The target is a DNA-entry nuclease from Pseudomonadota, possibly a single domain of it, with the sequence: MLSNPAPEPPPVEIEISRSRFPESATHIEEAQQAGKPSVLTIDRANAPANRRAALRGTPTQPGLDRDEYPGAMFNEGGKGASVKAINPSDNRGSGACMSSQCGGLPDGSKVHVKVTD

The starting design is an 84-residue minibinder: DRRRMRRFLDRSIAAVEQVPDIDAEARRSALRTLRRLRERLRAGRLTPRQRKFLEEKAEEGDPINFMELATPEWQDIQDELMAQ

In silico complex, binder last:
């Protein structure tokens, strides 16, 4: 009769639209198919270090952004993340969209990143 | 160097102005922070924290990453600017 502790909530779904962000969506799918995790852990405190580690060895290309999967705000990002140079508007829009969907979630929260459309 | 830090700031301001799908208050807040840093760089009034941040970003070679706009590092920069 005593209530059990609430079960841990499922990962928050983070959706990236293929029709709105085709290059980011393709990169996410490629990385996940190559074995990068689709369920990620928010770790904003380590994001600057993760970004530096992920981008080491992948030089900038004029007119392109270096996209990471998993992204730097996630514990599973950093060294070994998939890095792909993509269209800047696509990368920045999808990054803002993903970050907004993670808004209000504390570090340690689980999210499930998936491509839609 | 100062030129590379300025380039990072100019490119980051442009990126924030142009990005779709960002909350309007988040956009305003990011622009305020970046513009304040640009003013302080021009005036030679960066604190050690502000300089270290800009030097690291200038070395990376990309404009501001949108996943970094909610980090403790970013918050510390904003708090420092508010105290000034």
């Amino acid at each position: 009769m005593l209530s059990n502790p609430a079960p841990e909530p499922p990962p928050v779904e983070i959706e990236i639209s293929r029709s709105r962000f085709p290059e980011s969506a393709t990169h996410i799918e490629e990385a996940q198919q190559a074995g990068k995790p689709s369920v990620l852990t928010i770790d904003r405190a380590n994001a600057p270090a993760n970004r530096r580690a992920a981008l080491r060895g992948t030089p900038t290309q004029p007119g392109l952004d270096r996209d990471e999967y998993p992204g730097a705000m996630f514990n599973e990002g950093g060294k070994g993340a998939s890095v792909k140079a993509i269209n800047p508007s696509d990368n920045r829009g999808s990054g803002a969209c993903m970050s907004s969907q993670c808004g209000g979630l504390p570090d340690g929260s689980k999210v499930h990143v998936k491509v839609t459309d | 160097d100062r030129r590379r830090m300025r380039r990072f700031l100019d490119r980051s301001i442009a990126a924030v102005e142009q990005v779709p799908d960002i909350d309007a208050e988040a956009r305003r807040s990011a622009l305020r922070t970046l513009r304040r840093l640009r003013e302080r760089l021009r005036a030679g009034r960066l604190t050690p924290r502000q300089r270290k941040f800009l030097e690291e970003k200038a070395e990376e070679g990309d404009p501001i990453n949108f996943m970094e706009l909610a980090t403790p590092e970013w918050q510390d920069i904003q708090d420092e600017l508010m105290a000034q």

All structures and outcomes described here are computational predictions, and none has been confirmed by measurement.

The binder meets an arginine-rich surface. Its D21 forms a salt bridge with target R20, E56 with R52, E60 with R51, and D62 with R51 and R66. Binder A15, V19 and F66 gather around target R92, with binder R11 nearby, while M67 rests against target G71, M73 and M98. Binder T71, P72 and E73 lie along the target helix bearing R44, A45 and P48. This design is the first reference, meaning the best so far, on which each new design is built and against which it is judged.

## Design 1: D62M

D62M is strongly disfavored by the calculation. The loop aspartate bridges target R51 and R66, and with methionine no reliable binding mode emerges. A neutral side chain probably leaves these arginines without a needed counter-charge.

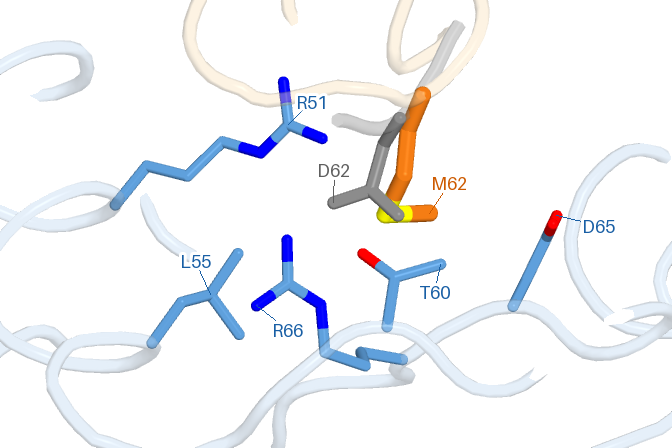
D62M near target R51, D65 and R66, with the old side chain gray, the new one orange and target residues blue. Here and below, any dashes link polar atoms that lie close in one sampled model; the text follows the consensus of the predictions, so the two can differ.

## Design 2: P72H

P72H, in helix 5, markedly underperforms in silico. Histidine keeps proline's contacts with target R44 and A45, but binder P20, M67 and T71 lose theirs with target G93, G71 and R44, respectively. The cost may lie in this wider loosening.

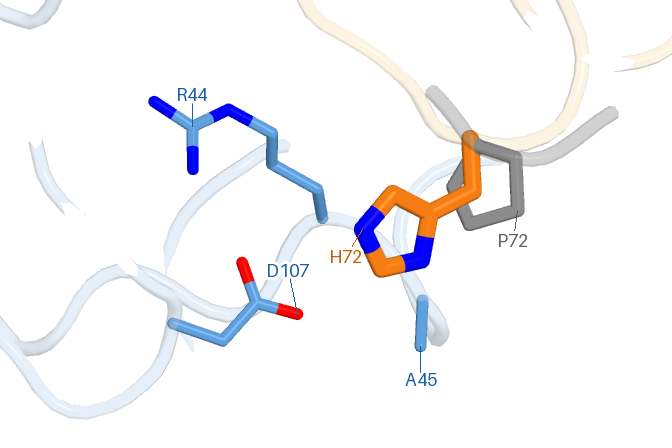
P72H with target R44, A45 and D107.

## Design 3: D62H

D62H is predicted to weaken binding greatly. As with methionine, the binder cannot be placed with confidence. Histidine is polar but lacks a negative charge, which suggests that polarity alone does not satisfy target R51 and R66.

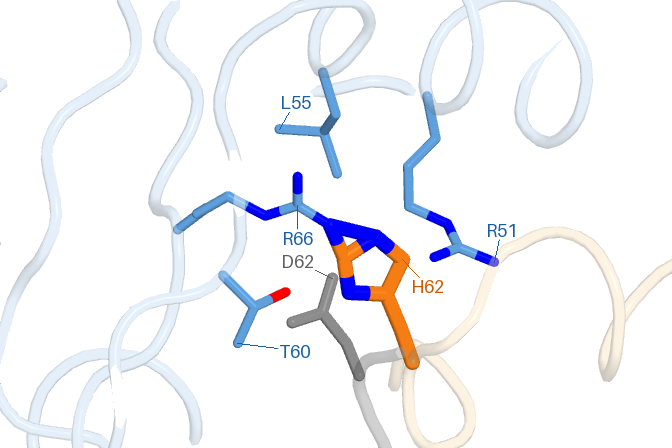
D62H with target R51, L55, T60 and R66.

## Design 4: F66M

The calculation favors F66M, in helix 4, and this design becomes the reference. Both side chains lie against target R92 and A96. Flexible methionine may fit the arginine's aliphatic stem better than a rigid ring, although the unchanged partners do not establish this.

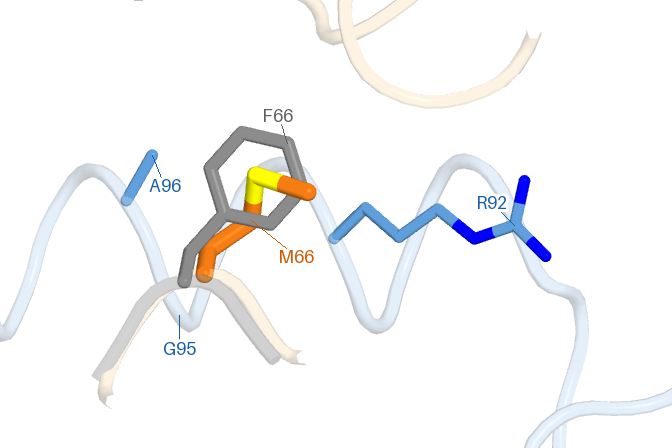
F66M with target R92, G95 and A96.

## Design 5: R51Q

Replacing the binder's own R51 with glutamine is predicted to be tolerated, with no gain, so the reference stands. Neither side chain at this helix 3 position engages the target consistently.

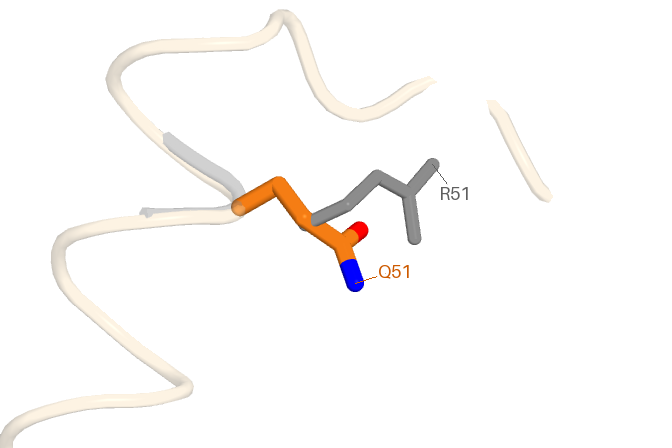
Binder R51Q, with no target residue close enough to draw.

## Design 6: A15D

A15D is predicted to be severely damaging. The helix 1 alanine sits against target R92, and aspartate leaves the complex without a dependable model. Although an acid might be expected to suit an arginine, this spot may be too tight or too shielded from water for a carboxylate.

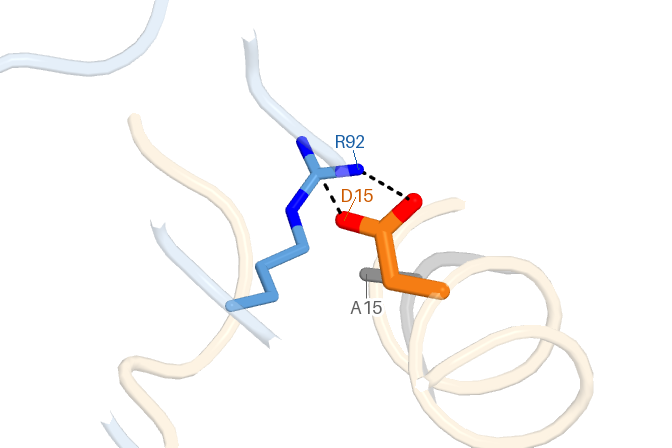
A15D beside target R92.

## Design 7: V19T

V19T outperforms the reference in silico and takes its place, with M66 retained. The loop residue touches target R92 before and after. Threonine preserves valine's branched shape and adds a hydroxyl, which may suit the polar surroundings, but no new hydrogen bond appears to explain the gain.

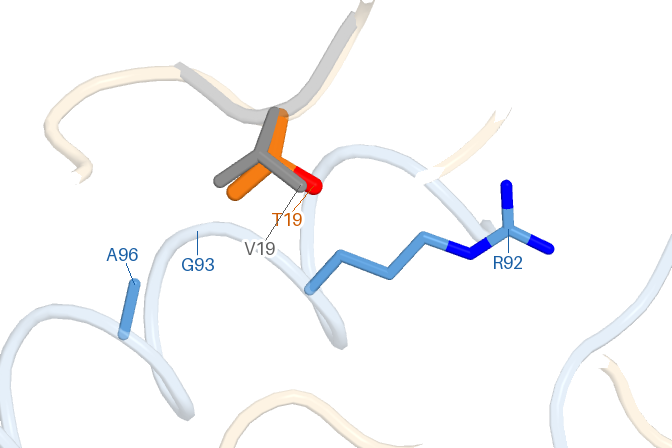
V19T with target R92, G93 and A96.

## Design 8: P72H

On the reference carrying M66 and T19, P72H is predicted to be neutral and is not kept. Histidine still meets target R44 and A45 and now hydrogen-bonds to D107. Binder P20 reaches target S89 and the backbone of binder A70 bonds to target R44, while binder N65 leaves target R51. These changes may offset one another. The contrast with design 2 suggests that this replacement's effect depends on its background.

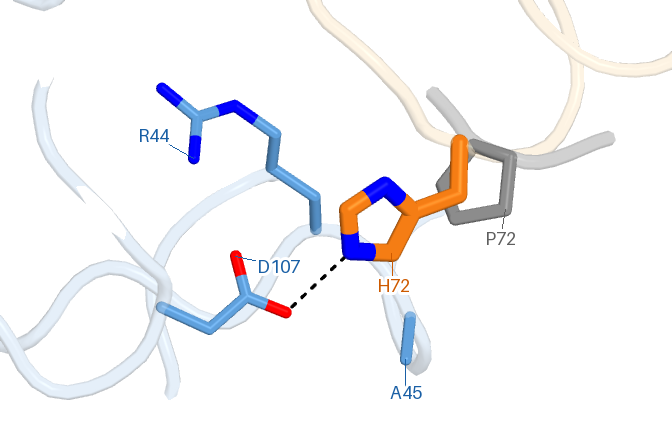
P72H beside target R44, A45 and D107.

## Design 9: Q50E and M66F

Together, Q50E and M66F leave predicted binding about the same, and neither is adopted. Position 50, in helix 3, makes no lasting target contact, and the restored phenylalanine meets target R92 and A96 as methionine does. Binder D21 gains contact with target G93, binder P20 and I22 lose their contacts, and binder R11 approaches the like-charged target R92. Methionine's earlier advantage may depend on context or be masked by Q50E.

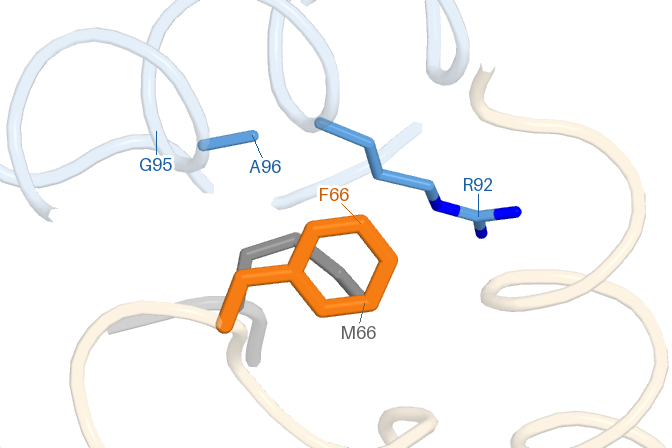
M66F with target R92, G95 and A96.

## Design 10: M66K

M66K underperforms by a wide margin in silico. Methionine's contacts with target R92 and A96 give way to an uncertain binding mode. Lysine is similarly long and flexible, so the likely problem is a positive charge beside R92, where both nonpolar residues are accommodated.

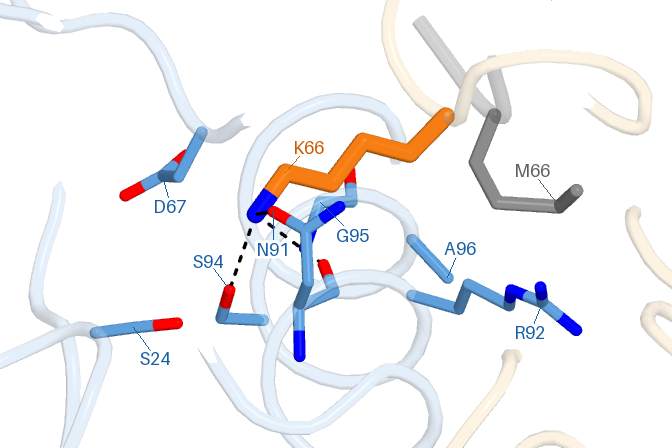
M66K with target D67, N91, R92 and A96.

## Design 11: E60A

E60A, in helix 3, is predicted to be tolerated without benefit and is not retained. The salt bridge to target R51 and the backbone hydrogen bond to R66 disappear, and alanine only grazes T60 and R66. Binder M67 trades target G95 for G71. The lost bridge seems dispensable, perhaps because binder D62 also pairs with R51.

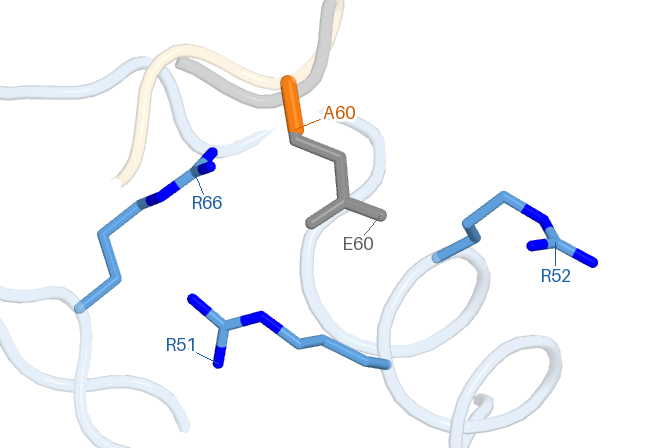
E60A with target R51, R52 and R66.

## Design 12: E60K and D62E

The calculation heavily disfavors E60K combined with D62E. Both original residues pair with target R51, and the altered binder finds no convincing placement. Lysine could be repelled by target R51 and R66, or the longer acid could fit poorly; this design cannot separate the two.

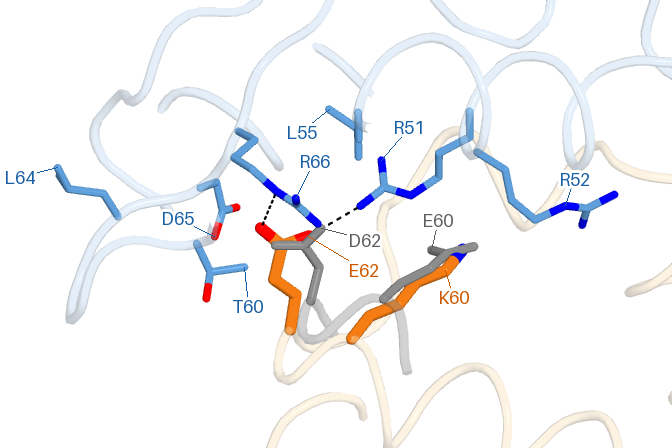
E60K and D62E with target R51, R52, D65 and R66.

## Design 13: D21E and D62E

D21E with D62E is predicted to strengthen binding, and both loop replacements enter the reference. E21 keeps the salt bridge to target R20 and adds contacts with F21, G93 and C97. E62 still bridges target R51 and R66, and now lies against D65 and R66 and hydrogen-bonds to the R66 backbone.

The extra methylene groups plausibly extend the contact surface enough to outweigh the nearby negative charge of target D65 and the contacts lost by binder P20 and I22. Neither replacement can be credited alone, but the result makes E60K the likelier liability in design 12.

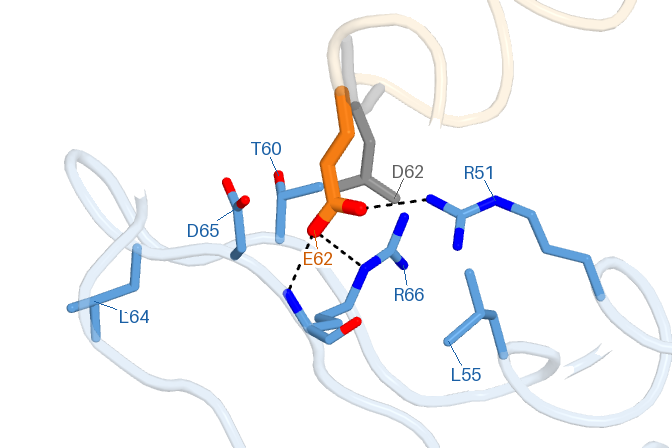
D62E with target R51, L64, D65 and R66.

## Design 14: E21K and E56F

E21K with E56F is predicted to be highly damaging. Lysine puts a positive charge against target R20, and phenylalanine, in helix 3, touches target R52 without pairing with its charge. Binder P20 regains target G93, but binder K57 comes near the like-charged target R51. Losing the salt bridges probably explains the decline, though each replacement's share is unknown.

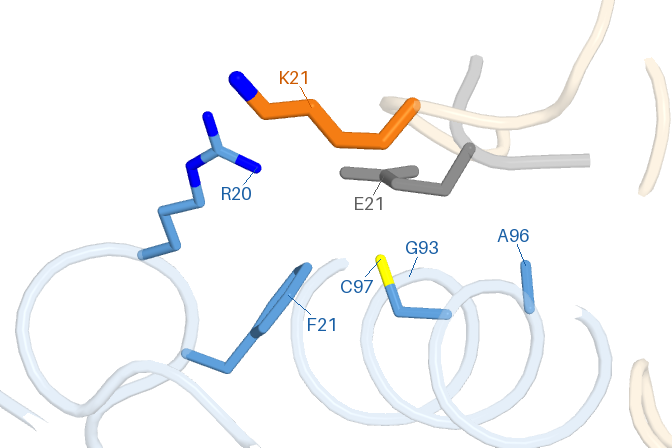
E21K with target R20, F21, G93 and C97.

## Design 15: N65P and M67E

N65P plus M67E is strongly disfavored by the calculation, and the binder docks differently. Loop residue 65 no longer contacts target R51. Residue 67, in helix 4, leaves target M73, G95 and M98 and only brushes R92. A carboxylate is poorly suited to that nonpolar patch, and proline may distort the loop; either could be responsible.

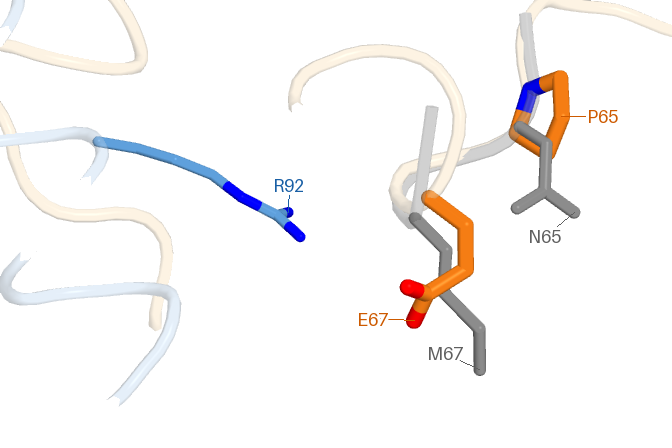
N65P and M67E with target R92, the old binder overlaid on the new pose.

## Design 16: R3E and R36K

R3E and R36K together make no appreciable difference in silico, and the reference is unchanged. These positions, in helices 1 and 2, have no persistent target contact before or after. Binder E60 fits more closely against target R51, without evident benefit.

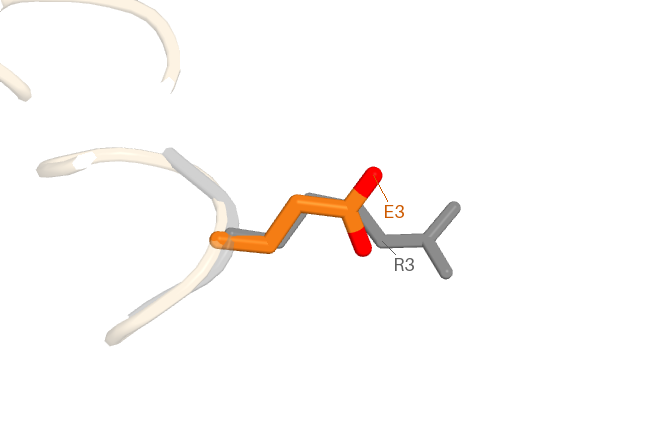
R3E, with no target residue near enough to show.

## Design 17: D23E

D23E is predicted to be neutral and is not carried forward. Unlike nearby position 21, this loop position has no steady partner on the target with either acid.

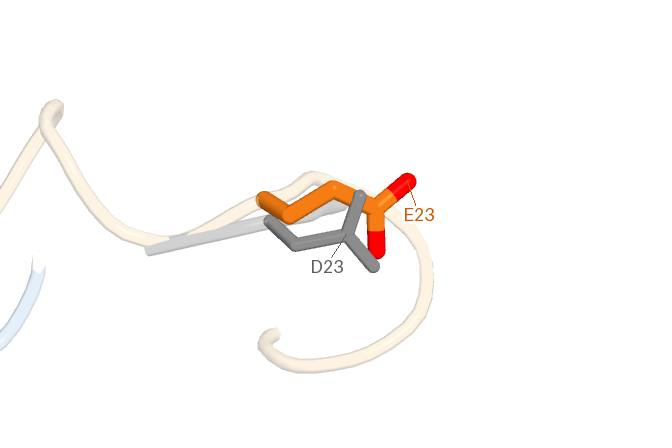
D23E, with no target residue within drawing range.

## Final design and target preferences

Design 13 is the best overall, combining V19T, D21E, D62E and F66M. Its interface is modelled with confidence, and it is predicted to bind far better than the starting design. Its sequence is: DRRRMRRFLDRSIAAVEQTPEIDAEARRSALRTLRRLRERLRAGRLTPRQRKFLEEKAEEGEPINMMELATPEWQDIQDELMAQ

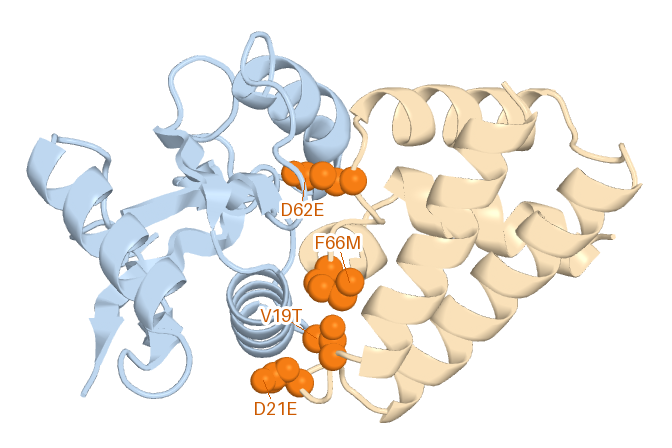
The final complex, with the target pale blue, the binder pale orange and side chains that differ from the start as orange spheres.

The predictions favor acids facing the target's arginines. The clearest case is binder position 62, between target R51 and R66, where methionine and histidine are both heavily disfavored. Glutamates at 21 and 62 are favored as a pair, and E56 supplies a partner for target R52, although it is never varied alone. Position 60 tolerates alanine.

Around target R92, the calculations prefer uncharged side chains: small alanine at binder position 15, threonine at 19, and methionine, or possibly phenylalanine, at 66. Binder M67 covers the target's M73 and M98 patch and is best retained along with N65. Histidine at 72 offers no predicted gain over proline, nor do the replacements tried away from the interface.

The changes the predictions advise against are loss of the acid at 62, aspartate at 15 and lysine at 66. Lysine at 21 or 60, phenylalanine at 56, proline at 65 and glutamate at 67 are also suspect, although each is examined only in combination.